# Interface mutations in a nanobody designed against a clostridial UPF0102 protein

A leucine at the very end of the target chain marked one edge of the binding site, offering a hydrophobic side chain beside backbone oxygens able to accept hydrogen bonds. The target was UPF0102 protein SAMEA3545267_01512 from Clostridia, and the binder was a 115-residue nanobody. All structures and binding effects described here were predicted by computation, and none was measured experimentally.

Target sequence: MSDRLSRGKLGEDITADYLCKNDFEVVARNYHSRYGEIDIIAKNSEFIAFVEVKARNEKALERPAAAVTSAKRRKIIQTALIFLSEFEYDLQPRFDVCEITIDNRTNMLIELNYIENAFDTEGFL

Starting nanobody sequence: QLQLVESGGGLVQAGGSMRLSCAASRNVRNMLMGWHRQAPGKQRELVAKILLGETKYADSVKGRFTISRDNTKNTVYLQMNSLKVEDTAVYYCAAELIIGGPYYWGQGTQVTVSS

Computed backbone of the complex, before any changes:
């Protein structure tokens, strides 16, 4: 079973493990608002990171992952603002992307590329 | 309810500097915070705004003014350098929920730049 749902969940699990090993605590997964969804929310002593997970197969290794579209960035930012209104953290918000490349046949991790500060709130200004 | 209180205005010579403060009555980390100004006989105009660390400035103040925030004090600042007579205005702090919420305004603080 190597459908997109299975690959997406595996990518999120791998990303959550990566974050924990890098001194982040995962505080939410699949956080929904009326505007959209955030795959992973994690914090450490300085940052609260809103993480988009992009899981792809091995064919995608020939090109960099496409940037998160402006429409998707707006949805993620709006959802993050709702989260921040519900939970008080004295941490610097950050919007990250984790690119996960998985072998379609074996479900083995080929590559993890974690991109800190992948986008910001400039589009709302 | 959110209350915004500006301070730090006054009289300053052209070429001088001044820092305005906006104290919020609660945490405003998730809000678009800004400074606006209104000169006599003119419409209120945007000066600067900040959301989650990203900033934008009116062209007339770019390079001279800096907006910043201290979330531990629920305070937003406007550092104004190289002041000009044209910067004379009442300066207002503003806060907005960008998801269609209300605007909140302070009462304003007068800045007067003398030649």

Residues were numbered sequentially along each chain, without an antibody numbering scheme. The nanobody initially used all three complementarity-determining regions (CDRs): CDR1 lay near target Ser85 and Tyr89, CDR2 reached from target Leu81 and Phe95 to the terminal Leu125, and CDR3 extended toward target Tyr35. Each design was made from, and compared with, the best so far, termed the incumbent.

## I98V and I99A

Together, I98V and I99A were predicted to leave binding essentially unchanged. In CDR3, Val98 still rested against target Leu81 and Phe124. Binder Ala99 lost target Gln78 and Ile82 but kept its packing and backbone hydrogen bond with Tyr35. That bond needed no long side chain, which may explain the tolerance. The starting nanobody remained the incumbent.

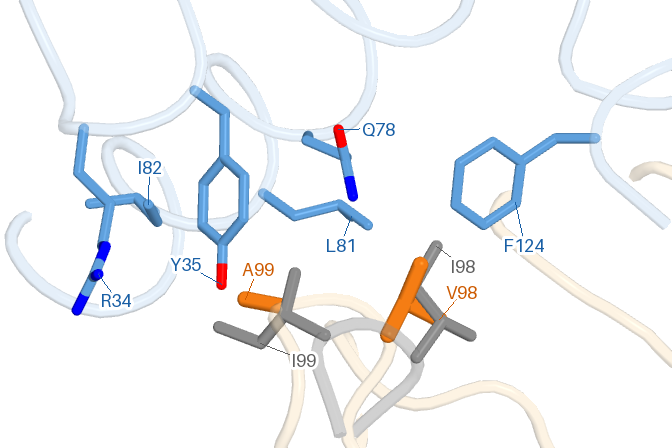
I98V and I99A near target Tyr35, Gln78, Leu81, Ile82 and Phe124, with old side chains gray, new ones orange and target residues blue. Throughout, dashed lines are the polar contacts of just the one model drawn; the discussion ignores those that don't recur across predictions.

## R29Y and E54N

R29Y with E54N was computed to be about neutral and was not retained. In CDR1, Tyr29 traded the arginine's hydrogen bond to the target Tyr89 backbone for one to the Leu91 backbone, and lay against target Leu84 and Pro93. In CDR2, Asn54 removed a negative charge beside target Asp120 and hydrogen-bonded to both Asp120 and Thr121. These apparently useful contacts did not explain the lack of gain.

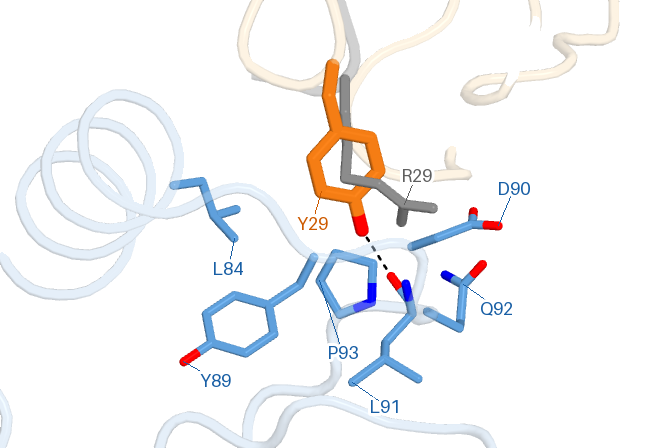
R29Y beside target Leu84, Tyr89, Leu91 and Pro93.

## K49W and I99L

K49W plus I99L was predicted to impair binding severely. Binder Lys49 had touched target Leu125 and hydrogen-bonded to its backbone, while binder Ile99 had contacted target Tyr35, Gln78 and Ile82. The variant could not be placed reliably. A bulky indole may have been a poor substitute for the flexible amine at the target's terminus, although the altered branching at position 99 could also have contributed.

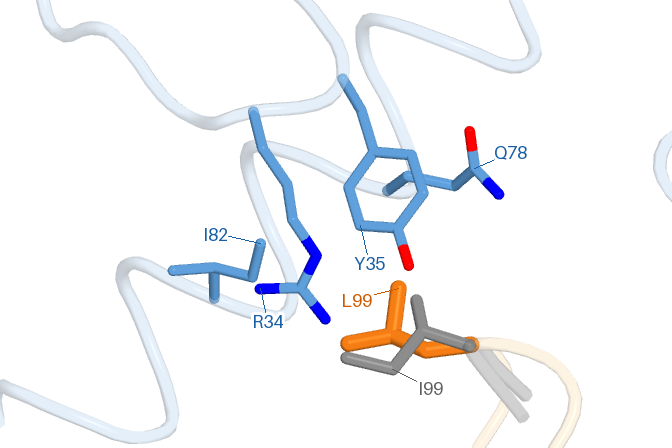
I99L with target Arg34, Tyr35, Gln78 and Ile82.

## N30Q and K49E

The pair N30Q and K49E was computed to be strongly unfavorable. In the incumbent, Asn30 lay against target Leu81 and Ser85, and Lys49 bonded to target Leu125. No dependable complex emerged for the variant. Glutamate could not donate lysine's hydrogen bond and might have repelled the terminal carboxylate, but its effect was not separated from that of the longer amide at position 30.

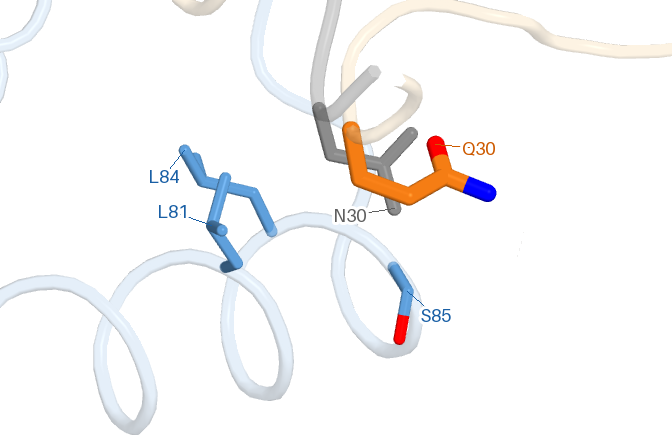
N30Q against target Leu81, Leu84 and Ser85.

## R29Y and I98E

Predicted binding hardly changed with R29Y and I98E, and the incumbent stood. Binder Tyr29 repeated its earlier contacts, while Glu98 exchanged packing against target Leu81 and Phe124 for a salt bridge to Arg34. Binder Asn30, Leu51 and Ile99 made new interactions with target Leu81, but Ile99 lost target Tyr35 and Gln78. The gains and losses plausibly cancelled.

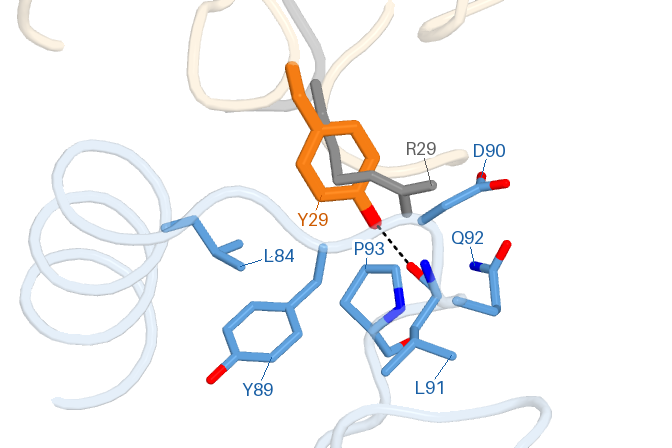
R29Y with target Leu84 and the segment from Tyr89 to Pro93.

## L51N and E54N

Combining L51N with E54N was predicted to impair binding greatly. Leu51 in CDR2 had contacted target Thr121 and Phe124 and formed a backbone hydrogen bond to Thr121; the variant's contacts were uncertain. Because E54N had been tolerated alongside R29Y, loss of the hydrophobic leucine was the likelier cause.

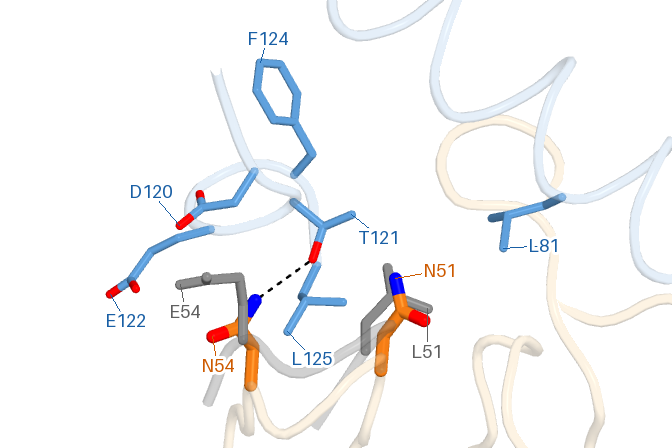
L51N and E54N near target Leu81, Asp120, Thr121 and Phe124.

## L51Y and E54K

L51Y with E54K was computed to be highly unfavorable. No trustworthy binding orientation was found. Lysine in place of binder Glu54 should have relieved repulsion from target Asp120, so tyrosine may instead have been too large for the leucine's place beside target Thr121 and Phe124. Neither mutation was tested alone.

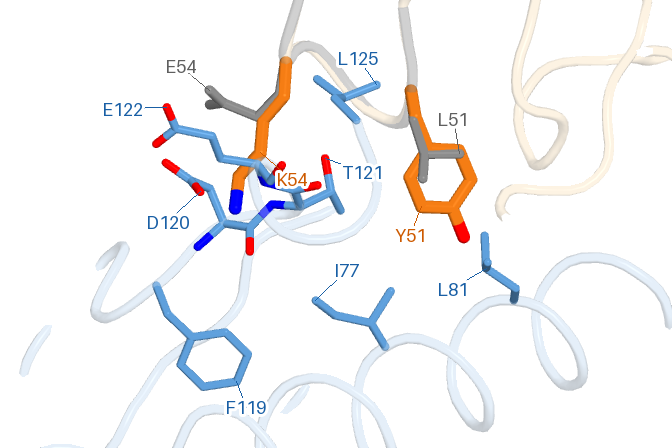
L51Y and E54K laid onto the incumbent's pose, near target Leu81, Asp120, Thr121 and Glu122.

## R29E and N30R

R29E and N30R together were predicted to impair binding sharply. Binder Arg29 had donated a hydrogen bond to the target Tyr89 backbone, and the compact Asn30 had sat against the target helix at Leu81 and Ser85. The variant's placement was unresolved. Reversing one charge near an acidic target loop, or crowding the helix with arginine, could each have been responsible.

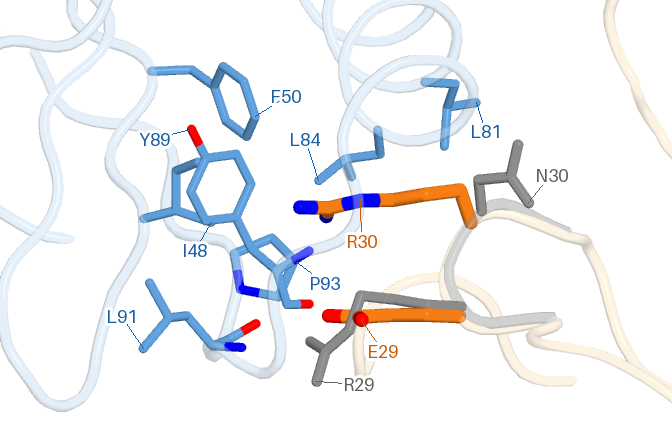
R29E and N30R laid onto the incumbent's pose, with target Leu81, Leu84, Tyr89, Leu91 and Pro93.

## V28I and K56E

The design carrying V28I and K56E was computed to be unfavorable. Binder Val28 had made no consistent target contact, whereas Lys56 had touched target Leu125 and bonded to its backbone. The new contacts could not be assigned, but the result resembled that with K49E and suggested that the target's terminus disfavored an acidic partner.

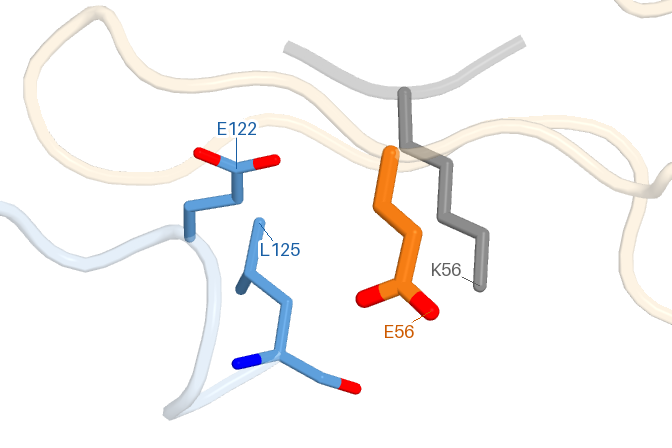
K56E beside target Glu122 and Leu125.

## L51Y and I98V

Pairing L51Y with I98V was predicted to impair binding markedly. The complex was too uncertain to show whether either residue still reached target Phe124. I98V had been tolerated alongside I99A, whereas both designs containing Tyr51 fared badly, strengthening the inference that this position did not accommodate a large ring.

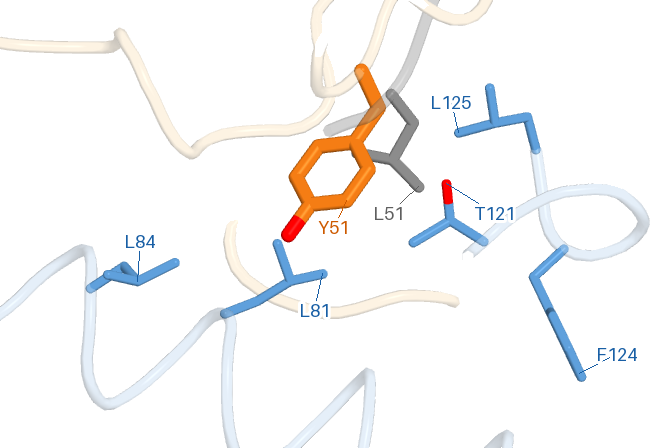
L51Y among target Leu81, Leu84, Thr121, Phe124 and Leu125.

## I98V and G101D

I98V with G101D was predicted to improve binding greatly, and this design became the incumbent. The nanobody shifted, moving Val98 from target Leu81 and Phe124 to Tyr35 and Gln78. Binder Arg26 gained a salt bridge to target Glu88 and a hydrogen bond to the Ser85 backbone. Meanwhile, binder Arg29 and Leu51 lost their hydrogen bonds to the target, and binder Asn30 left target Ser85.

Like the glycine it replaced, Asp101 in CDR3 made no persistent target contact in this design. It may have acted by restricting the loop's conformation, but the gain could be assigned only to the pair.

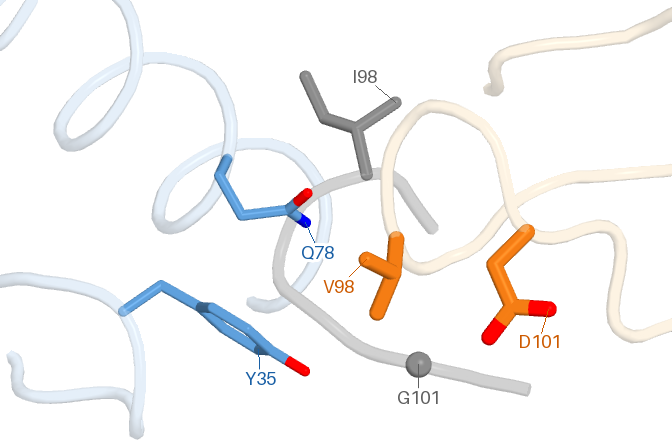
I98V and G101D with target Tyr35 and Gln78, the previous binder laid onto the new pose.

## E54T and I99A

Against the new incumbent, E54T plus I99A was computed to be strongly unfavorable. Binder Thr54 removed the charge near target Asp120 and Glu122 and hydrogen-bonded to Thr121. Binder Ala99 touched only target Tyr35, whereas isoleucine had contacted Leu81 and Leu125 and made a backbone hydrogen bond to Gln78. The nanobody moved again, regaining the original Arg29 and Leu51 hydrogen bonds but losing the Arg26 interactions. Truncating Ile99, tolerated at the start, may have cost more in the incumbent's orientation.

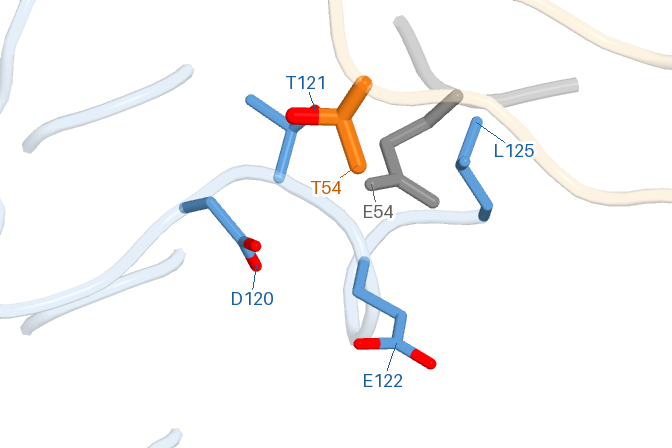
E54T near target Asp120, Thr121, Glu122 and Leu125.

## N30Y and I99A

N30Y combined with I99A was predicted to impair binding severely. Binder Tyr30 spread across the target loop from Tyr89 to Leu91, but kept only one of asparagine's two hydrogen bonds to that backbone. Binder Ala99 had no stable target contact, and both it and Leu97 lost backbone hydrogen bonds to target Gln78. Loosening of CDR3 was a plausible cause, although a penalty from tyrosine could not be excluded.

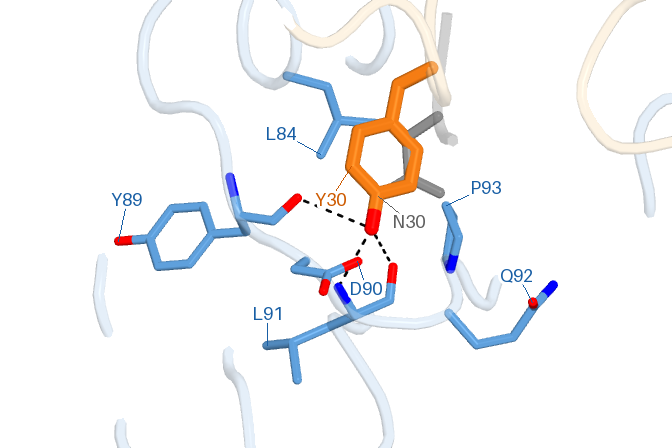
N30Y with target Leu84, Tyr89, Asp90, Leu91 and Pro93.

## L32P and L52F

L32P and L52F were computed to be favorable, and both were carried forward. In CDR2, Leu52 had touched only target Pro93 since the shift, whereas Phe52 reached target Leu81, Leu84, Pro93, Phe95 and Thr121. In CDR1, Pro32 contacted target Leu81 where leucine had contacted Leu125. Binder Val98 added target Leu81 and Ile82, although binder Arg26 lost its interactions with target Ser85 and Glu88. Fuller coverage of the hydrophobic surface probably outweighed that loss, with each mutation's share unknown.

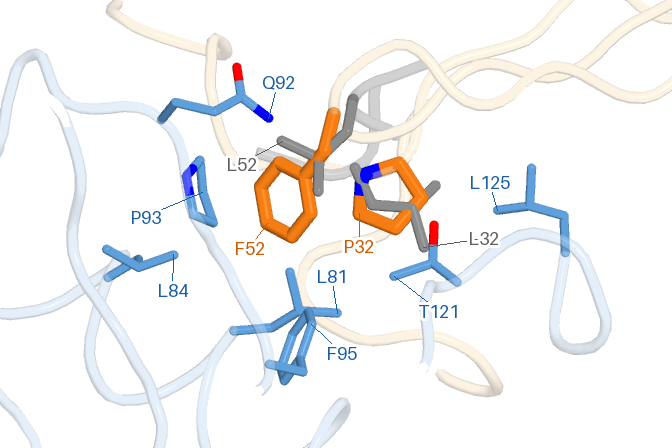
L32P and L52F among target Leu81, Leu84, Pro93, Phe95, Thr121 and Leu125.

## L51M and V98W

Introducing L51M and V98W was predicted to impair binding greatly. Binder Met51 lost target Leu81, and Trp98, despite its size, lost both target Leu81 and Ile82. Binder Asp101, which in the incumbent formed a salt bridge with target Arg34 and a hydrogen bond to Tyr35, lost both interactions. The indole may have displaced CDR3, while methionine may have reproduced leucine's branched shape poorly. New contacts from binder Glu54 and Ile99 evidently did not compensate.

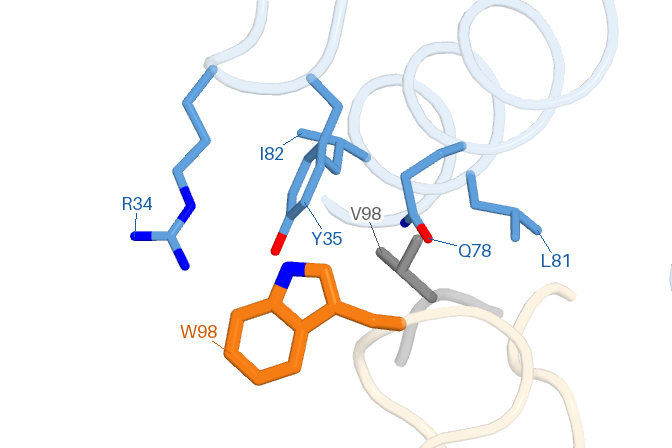
V98W beside target Arg34, Tyr35, Gln78, Leu81 and Ile82.

## E54L and L97I

E54L with L97I was computed to be unfavorable. Binder Leu54 removed the repulsion from target Asp120 and lay against Asp120, Thr121 and Glu122. Binder residue 97 only grazed target Leu81 and Ser85 in either form. Covering polar groups without offering a hydrogen bond may have been costly, or the β-branched isoleucine may have disturbed CDR3.

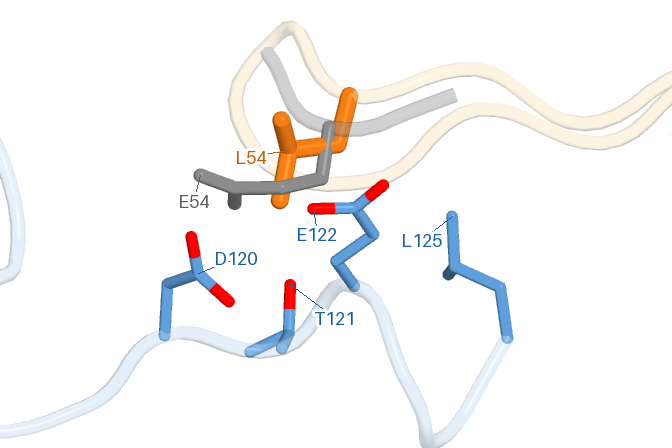
E54L against target Asp120, Thr121, Glu122 and Leu125.

## F52W and E54N

F52W together with E54N was predicted to improve binding, and the design replaced the incumbent. Binder Trp52 met the same target residues as phenylalanine, presumably covering them more fully with its larger ring. Binder Asn54 gave up glutamate's contacts with the acidic target residues Asp120 and Glu122 and hydrogen-bonded to Thr121. Both changes were chemically reasonable, but neither was isolated, and E54N had brought no net gain in its earlier pairings.

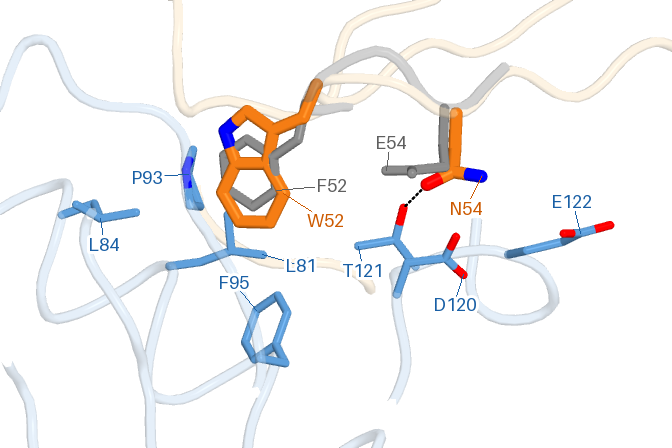
F52W and E54N with target Leu81, Leu84, Pro93, Phe95, Asp120 and Thr121.

## L32P, L52W, E54N, I98V and G101D combined

The best design carried these five mutations. It was predicted to bind far better than the starting nanobody, and its interface was modelled with confidence.

Final nanobody sequence: QLQLVESGGGLVQAGGSMRLSCAASRNVRNMPMGWHRQAPGKQRELVAKILWGNTKYADSVKGRFTISRDNTKNTVYLQMNSLKVEDTAVYYCAAELVIGDPYYWGQGTQVTVSS

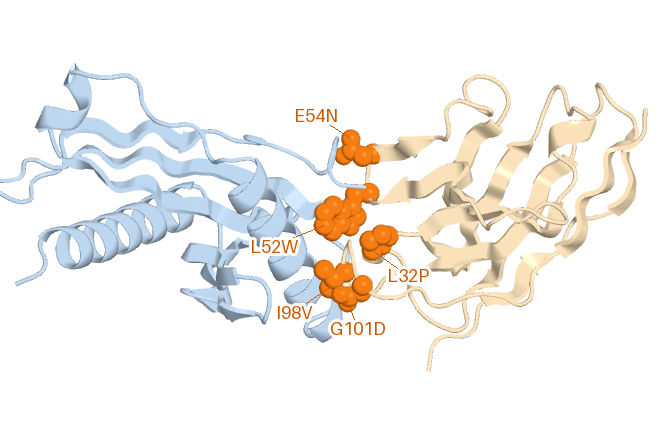
The whole final complex, with the target pale blue, the binder pale orange and side chains that differ from the start as orange spheres.

## What the predictions favored

The predictions favored a hydrophobic center built around target Leu81, which binder Pro32, Leu51, Trp52, Val98 and Ile99 all contacted. Binder position 52 suited a large aromatic residue reaching target Leu84, Pro93 and Phe95, whereas positions 51, 98 and 99 did best with branched aliphatic side chains.

Around this center, the preferred groups were polar and complementary. Binder Lys49 and Lys56 met the target's terminal Leu125, a neutral amide at binder position 54 bonded to target Thr121, and binder Asp101 engaged target Arg34 and Tyr35. In CDR1, Asn27 and Arg29 paired with target Glu88 and Asp90, respectively.

The predictions disfavored designs that replaced binder Leu51 or either lysine, enlarged Asn30, placed tryptophan at 98 or leucine at 54, or shortened Ile99 after the orientation had shifted. Because every design changed two residues, these cautions remained inferences, firmest where a position gave the same result with different partners.